# Reading a Nanobody Interface, One Change at a Time

The target is a bacterial DUF5615 family PIN-like protein, and the binder is a nanobody, a single antibody domain that reaches out with three loops, CDR1 to CDR3.

Target sequence: MGDDFPDTAIWQYAQQHNLTIVSKDADFSDRIMLTEPPPRVIQLRIGNMRMRDLFAFLHRVWPQIIIHSANHKLTIVRESLIECIA

Starting binder sequence: EVQLVESGGGLVQPGGSLRLSCAASGFTLSNSYMAWFRQAPGKEREGVSGISPSGGSTYYADSVKGRFTISSDNAKNTVYLQMNSLRPEDTAVYYCARARPRVVGGYILLTFEYWGKGTLVTVSS

Folding the sequences together gives this model.
Amino acid sequence: MGDDFPDTAIWQYAQQHNLTIVSKDADFSDRIMLTEPPPRVIQLRIGNMRMRDLFAFLHRVWPQIIIHSANHKLTIVRESLIECIA
Amino acid sequence: EVQLVESGGGLVQPGGSLRLSCAASGFTLSNSYMAWFRQAPGKEREGVSGISPSGGSTYYADSVKGRFTISSDNAKNTVYLQMNSLRPEDTAVYYCARARPRVVGGYILLTFEYWGKGTLVTVSS
């Protein structure tokens, strides 16, 4: 894993490279609601879990969330529900 | 270099079946999330189905669930979409896509790195 970037730096990087940011941080989801892609945002609204359990969860749901995020600026992921916002 | 080549499209009557293939080169399926998308004339590209690198997790859009099956053959580096009970509204260009999460600056970033040229499926009586 790398060192953390400031939120502004990672936003600009993702914008320049047409990327989607995956984060629990509400600041990114709040920001994308006021702007247009790129970047896109996948917000994880899931409880704290060990990294192993997080990776296992993500491996299970990635096929679904990558499909949704491709056409939506914001995708919200909960333990049992995925929501998409245009 | 990474390439995705779709094949298997064609003209089929309603109720018919087709099997699409997506041959990948330049990377191994074992470390990528793959998906099928489609784009009908005049519409946005929409997600159809996705599959995890292991093939253990799959997803289907509600419009195709029960009729379409995604699968992968890691030995052939190929992803398939078996399409049964086809309807006129399934008419579209079907695209295969690769997604790979990366870690940059402590964040997980996701990109669709490549899209194939697509293969046309026409369902018409």

Residues are numbered sequentially along each chain, not by an antibody scheme. Nothing here was measured: the structures are computer predictions, and every outcome is a computed judgment of the modelled interface. Each trial alters the working design, which is replaced only when a trial is predicted to do better.

## The site on the target

The target offers a largely nonpolar surface with polar spots. Helical residues I10, Y13, F55, W62 and I66 supply much of the greasy area, while D7, H59 and H68 offer polar partners. Beside them runs a strand containing T20, I21 and V22.

In the starting model, the binder's CDR3 lies along that strand: the backbones of its I108 and L110 hydrogen-bond to the backbones of target V22 and T20. CDR1 and CDR2 cover the stretch from H59 to H68, with binder Y33 bonding to target H59 and binder Y59 to target H68.

## CDR3 along the strand, CDR2 beside it

When you have a moment, how does the T111→G variant compare with the working design in its affinity for the target? It is predicted to outperform it, and G111 is carried forward. This position, late in CDR3, only grazes target L19, both before and after the change. Elsewhere, binder S57 loses its contact with target R60. The contacts don't explain the gain.

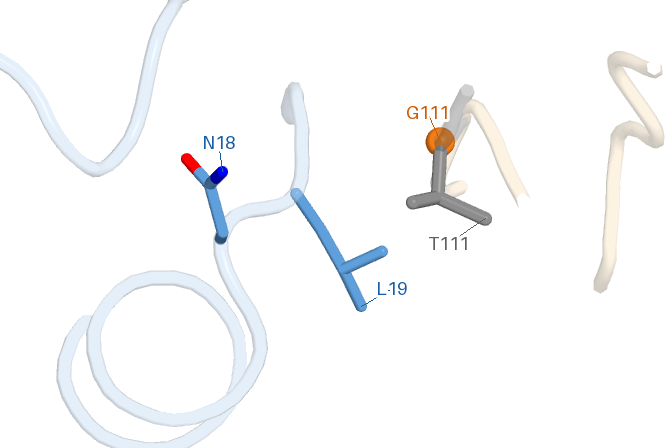
T111→G near target N18 and L19, with the old side chain gray, the new residue orange and the target's residues blue. These views use one predicted model apiece and draw its polar contacts as dashes; only those that persist from model to model count as bonds in the text.

Quick sanity check on Y59→I, I108→W and G111→T together: gain, loss, or wash? Loss, by prediction, so the working design stays. In CDR2, I59 keeps the old tyrosine's contacts with target P63 and I67 but loses Q64 and H68, including the hydrogen bond to H68. In CDR3, W108 keeps V22 and adds F55, while T111 still only grazes L19. The added aromatic contact doesn't rescue the set, and the contacts don't show which change costs most.

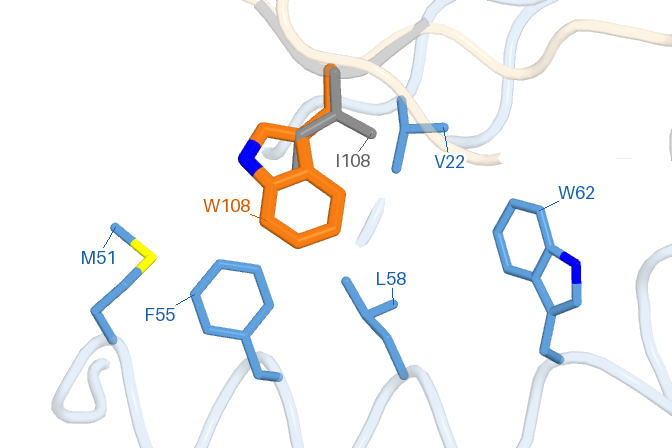
I108→W with target V22, M51, F55, L58 and W62.

True or false: with G50→N, P101→R and L110→D, the binder no longer binds the target as well as the working design. True, it is predicted to bind less well, and none of the three is kept. N50, in CDR2, gains a hydrogen bond to the backbone of target P63. In CDR3, R101 merely brushes W62, where P101 had rested firmly, and D110 bonds to W62 but loses I66. Binder Y33 also lets go of target H59. A likely reason is that charged side chains suit this nonpolar patch poorly.

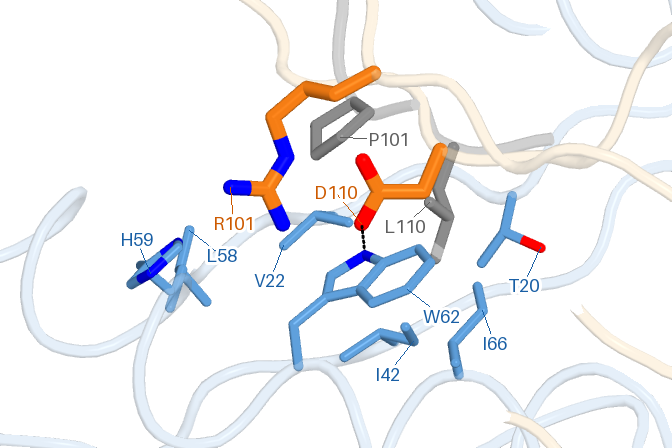
L110→D and P101→R with target T20, V22, I42, L58, H59, W62 and I66.

In which direction does the pair Y33→F and Y59→I push binding? Nowhere, by prediction; it stays put, and the working design is unchanged. In CDR1, F33 gives up the tyrosine's hydrogen bond to target H59 but touches W62, P63 and I66. In CDR2, I59 again loses H68 while holding P63, Q64 and I67. Perhaps nonpolar contact makes up for the lost polar bonds.

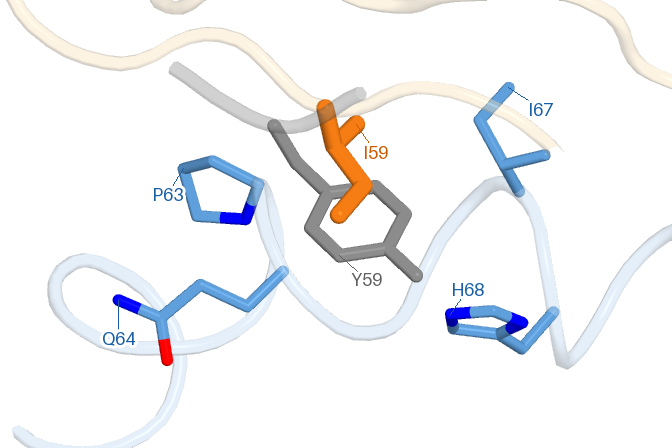
Y59→I with target P63, Q64, I67 and H68.

How would the variant with G50→F, I51→T and L110→Y compare with the working design in its affinity for the target? It is predicted to fall short, so it is set aside. F50 now lies against target P63, I66 and I67, which G50 only skimmed. T51 loses even the light touch I51 had on P63. Y110 reaches T20, V22 and I42 as well as W62 and I66, and bonds to S69. The new contacts would suggest a gain, so they don't explain this result.

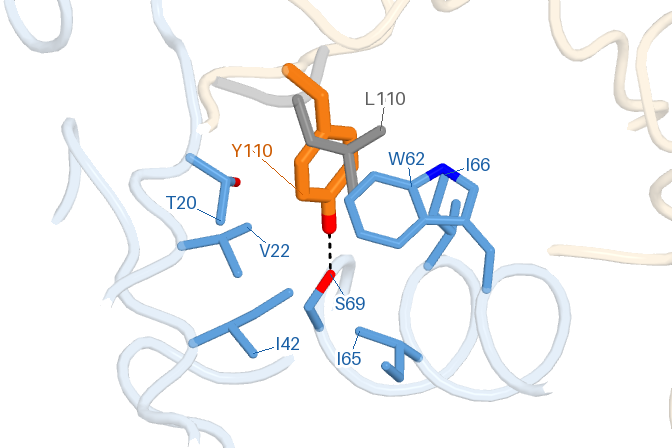
L110→Y with target T20, V22, I42, W62, I65, I66 and S69.

## CDR1 and CDR2 around H59

Quick sanity check on Y33→W with L109→F: gain, loss, or wash? A wash, by prediction, and the working design stands. W33 loses the hydrogen bond to target H59 but still rests on H59 and W62, and adds I66. In CDR3, F109 keeps its predecessor's nonpolar neighbors I10, Y13, L19 and I21 and adds A14. Binder Y107 also loses its bond to target D7. Larger aromatic surfaces may simply balance the lost polar contacts.

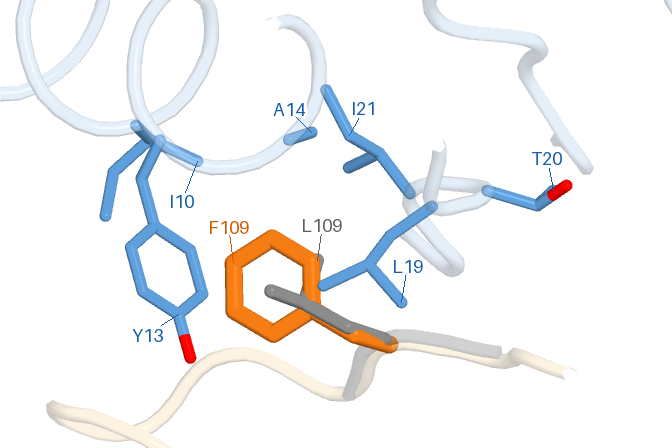
L109→F with target I10, Y13, A14, L19, T20 and I21.

True or false: with L29→V and Y33→V, the binder no longer binds the target as well as the working design. False; it is predicted to bind just as well, though the working design is retained. Position 29, in CDR1, has no lasting contact with the target in either form. V33 loses H59 altogether, keeps W62 and gains I66, while binder P101 slips off W62. As with F33 and W33, a nonpolar side chain here seems able to stand in for the tyrosine.

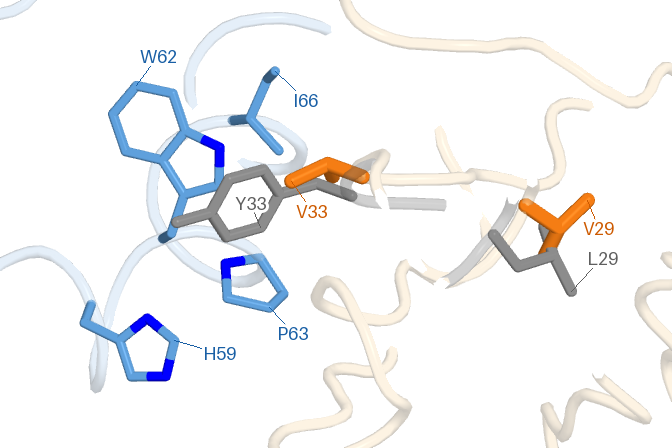
Y33→V and L29→V with target H59, W62, P63 and I66.

In which direction do S52→D and G111→R push binding? Downward, by prediction, and neither is kept. D52, in CDR2, makes only glancing contact with target H59 and P63; S52 had skimmed P63 alone. R111, in CDR3, now rests on L19. One inference is that a charged arginine gains little from a nonpolar leucine, but the trial cannot separate the two changes.

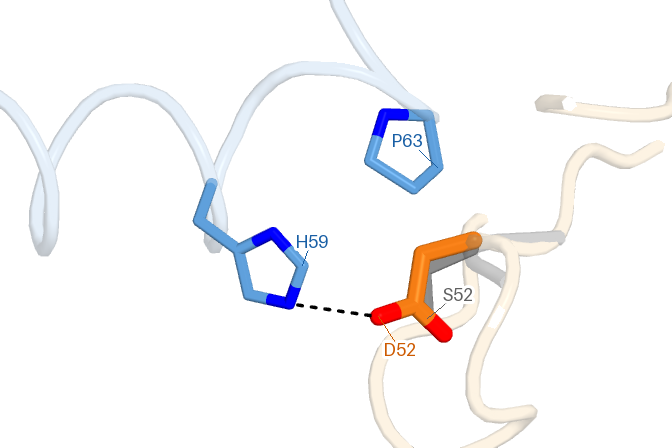
S52→D with target H59 and P63.

If I51→F and S52→N go in together, how does the variant compare with the working design in its affinity for the target? It is predicted to outperform it, and both changes are carried forward. F51 only skims target P63, just as I51 did. N52 does much more: its side chain bonds to H59, including the histidine's backbone, and rests on H59 and P63. The polar, uncharged asparagine probably suits this spot, though F51 could also contribute.

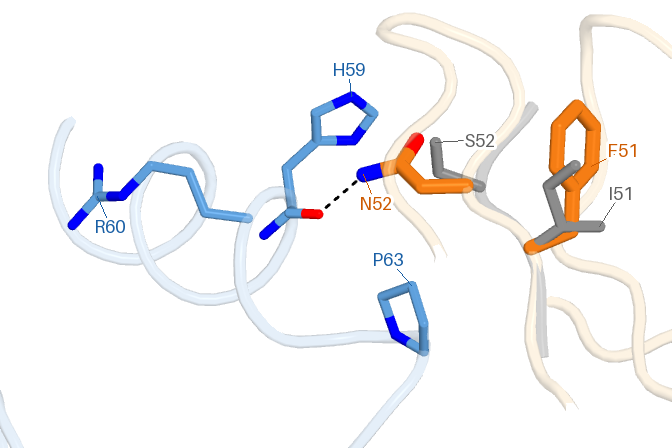
S52→N and I51→F with target H59, R60 and P63.

## CDR3 between the strand and W62

Quick sanity check on F51→I, A99→M and L110→F: gain, loss, or wash? Gain, by prediction, and all three join the working design. I51 restores the original residue and still only skims target P63. In CDR3, M99 settles on W62 and I66, where A99 had no lasting contact. F110 keeps its backbone bond to T20 and spreads over T20, V22, I42, W62, I65 and S69, though it leaves I66. The larger nonpolar side chains likely help, but their shares cannot be separated.

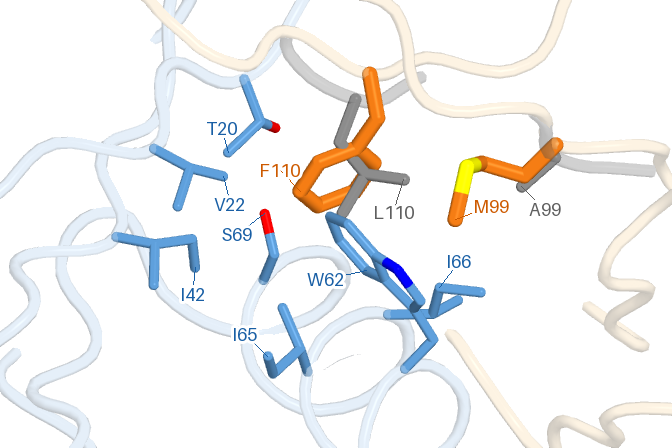
L110→F and A99→M with target T20, V22, I42, W62, I65, I66 and S69.

True or false: with M99→A, I108→L and F110→L, the binder no longer binds the target as well as the working design. True, it is predicted to bind less well, and the working design is kept. A99 loses target W62 and holds only I66. L108 stays on V22 but leaves F55 and W62. L110 keeps W62 and gives up its side chain's hold on T20, V22, I42, I65 and S69. Less nonpolar coverage is the likely reason, with no single change to blame.

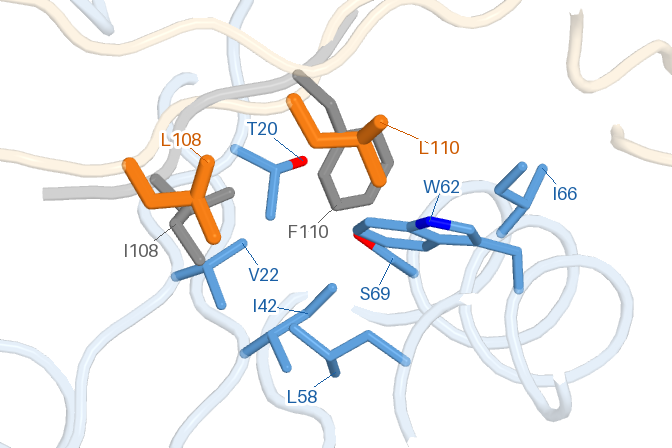
F110→L and I108→L with target T20, V22, I42, L58, W62, I66 and S69.

## The tip of CDR2

In which direction do P53→V and G55→T push binding? Upward, by prediction, and both are carried forward. Position 53 has no lasting target contact before or after. T55 does: it rests on target H59, which G55 did not reach. Meanwhile binder S57 loses its bond to the backbone of R60, and binder Y107 leaves S23. The new side chain at 55 may account for the gain, but V53 cannot be ruled out.

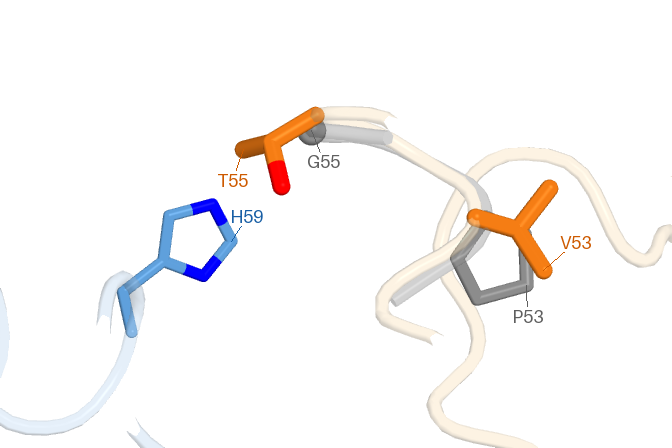
G55→T and P53→V with target H59.

## From the CDR3 strand back to H59

Suppose Y59→T, Y107→I and I108→F are combined: how does this variant compare with the working design in its affinity for the target? It is predicted to fall far short, and nothing is carried forward. T59 loses target H68 and its hydrogen bond. I107 keeps I10 but loses F28 and the bond to D7. F108 keeps V22 and F55 and gains L58, but leaves L54 and W62. Binder Y33 also shifts from H59 to P63 and I66. The combined loss of polar and nonpolar contacts plausibly explains the size of the drop.

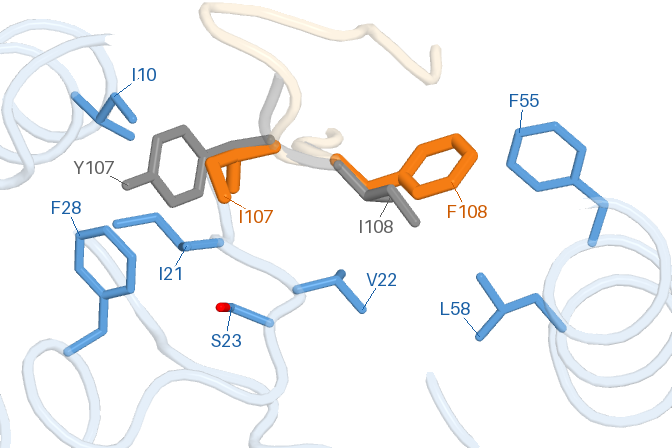
I108→F and Y107→I with target I10, I21, V22, S23, F28, F55 and L58.

Quick sanity check on Y33→R, I51→W and S54→G: gain, loss, or wash? Loss, and a large one by prediction; the working design stays. R33 still bonds to target H59 and touches W62, but no longer rests on H59. W51 merely skims W62 and P63. G54 loses S54's hydrogen bond to H59, having no side chain to offer. Binder P101 and F110 also lose contacts, with W62 and I65 respectively. Which change does most of the harm is unclear.

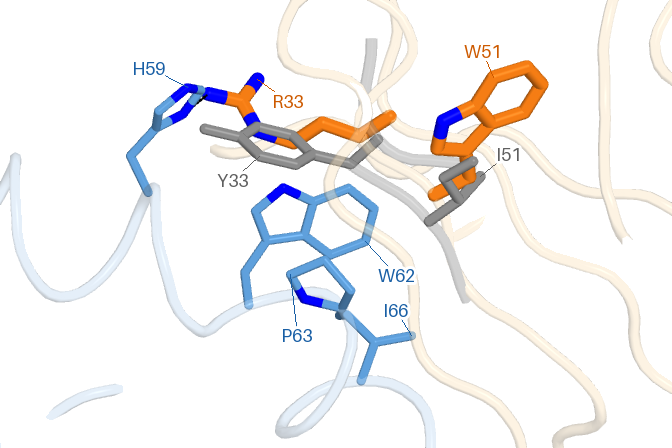
Y33→R and I51→W with target H59, W62, P63 and I66.

True or false: with S54→L alone, the binder no longer binds the target as well as the working design. True, it is predicted to bind less well, so S54 remains. The serine, in CDR2, hydrogen-bonds to target H59; the leucine only brushes it. Because nothing else changes, the loss belongs to this position, and the likely reason is that a nonpolar side chain cannot replace that polar bond.

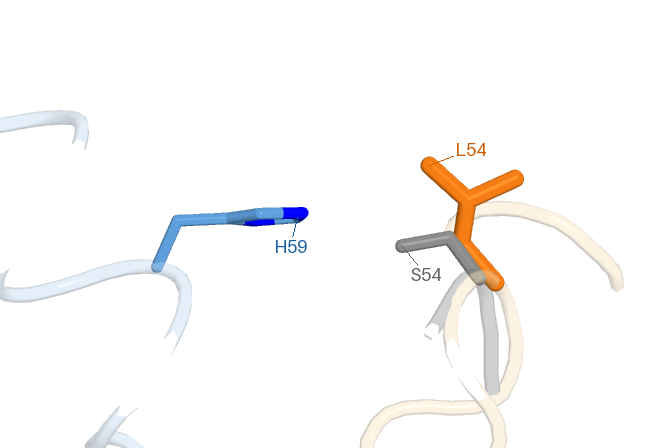
S54→L with target H59.

In which direction do S57→Y and F110→V push binding? Downward, by prediction, and the working design is unchanged. Y57 now rests on target P63, where S57 had only grazed R60 and P63. V110 keeps T20, V22 and W62 but loses I42 and I65, and binder I108 lets go of L54. The smaller valine probably covers too little of the nonpolar surface, though Y57 may share the blame.

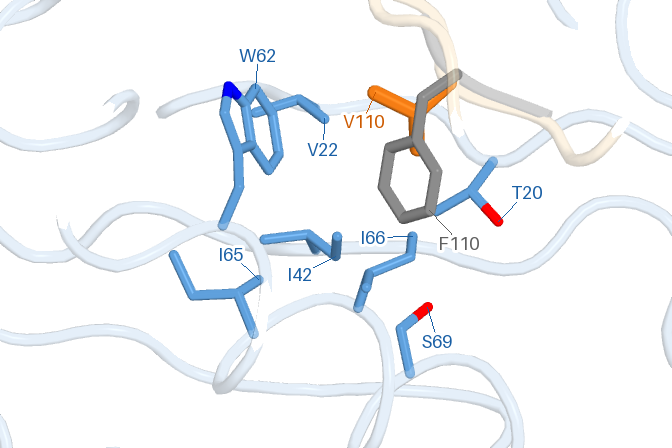
F110→V with target T20, V22, I42, W62, I65, I66 and S69.

## The design that remains

The best design is the one that entered with V53 and T55. It differs from the start by S52→N, P53→V, G55→T, A99→M, L110→F and T111→G, and is predicted to bind far better.

Final binder sequence: EVQLVESGGGLVQPGGSLRLSCAASGFTLSNSYMAWFRQAPGKEREGVSGINVSTGSTYYADSVKGRFTISSDNAKNTVYLQMNSLRPEDTAVYYCARMRPRVVGGYILFGFEYWGKGTLVTVSS

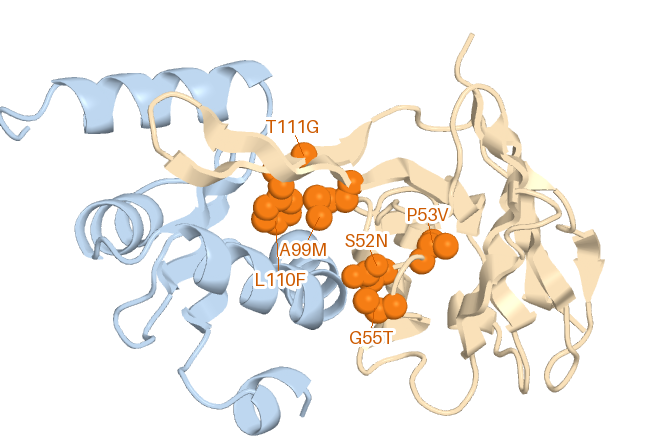
The whole final complex, with the target pale blue, the binder pale orange and the side chains that differ from the start as orange spheres.

## What this target wants from a binder

The predictions favor a CDR3 that lies along the target's T20 to V22 strand and fills the nonpolar surface beside it. Position 110 is the clearest case: phenylalanine is favored, while every trial with aspartate, tyrosine, leucine or valine there fared worse, always alongside other changes. Methionine at 99 and isoleucine at 108 also look suitable, with the same doubt. The backbone bonds to T20 and V22 survive every side-chain change tried at 108 and 110, so those bonds alone don't secure a good prediction.

Around target H59, small polar side chains in CDR2 are favored: serine at 54, most clearly, and probably asparagine at 52 and threonine at 55. Position 33 is more forgiving, since phenylalanine, tryptophan and valine all came in variants predicted to hold level. Isoleucine at 59 did so once too, so the tyrosine's bond to H68 may be dispensable.

At 111, glycine is favored over threonine for reasons the contacts don't show. What to avoid, more tentatively, is charge facing the nonpolar patch at 101 and 110, or L19 at 111, and bulk at 50, since each appeared only in combinations predicted to do worse.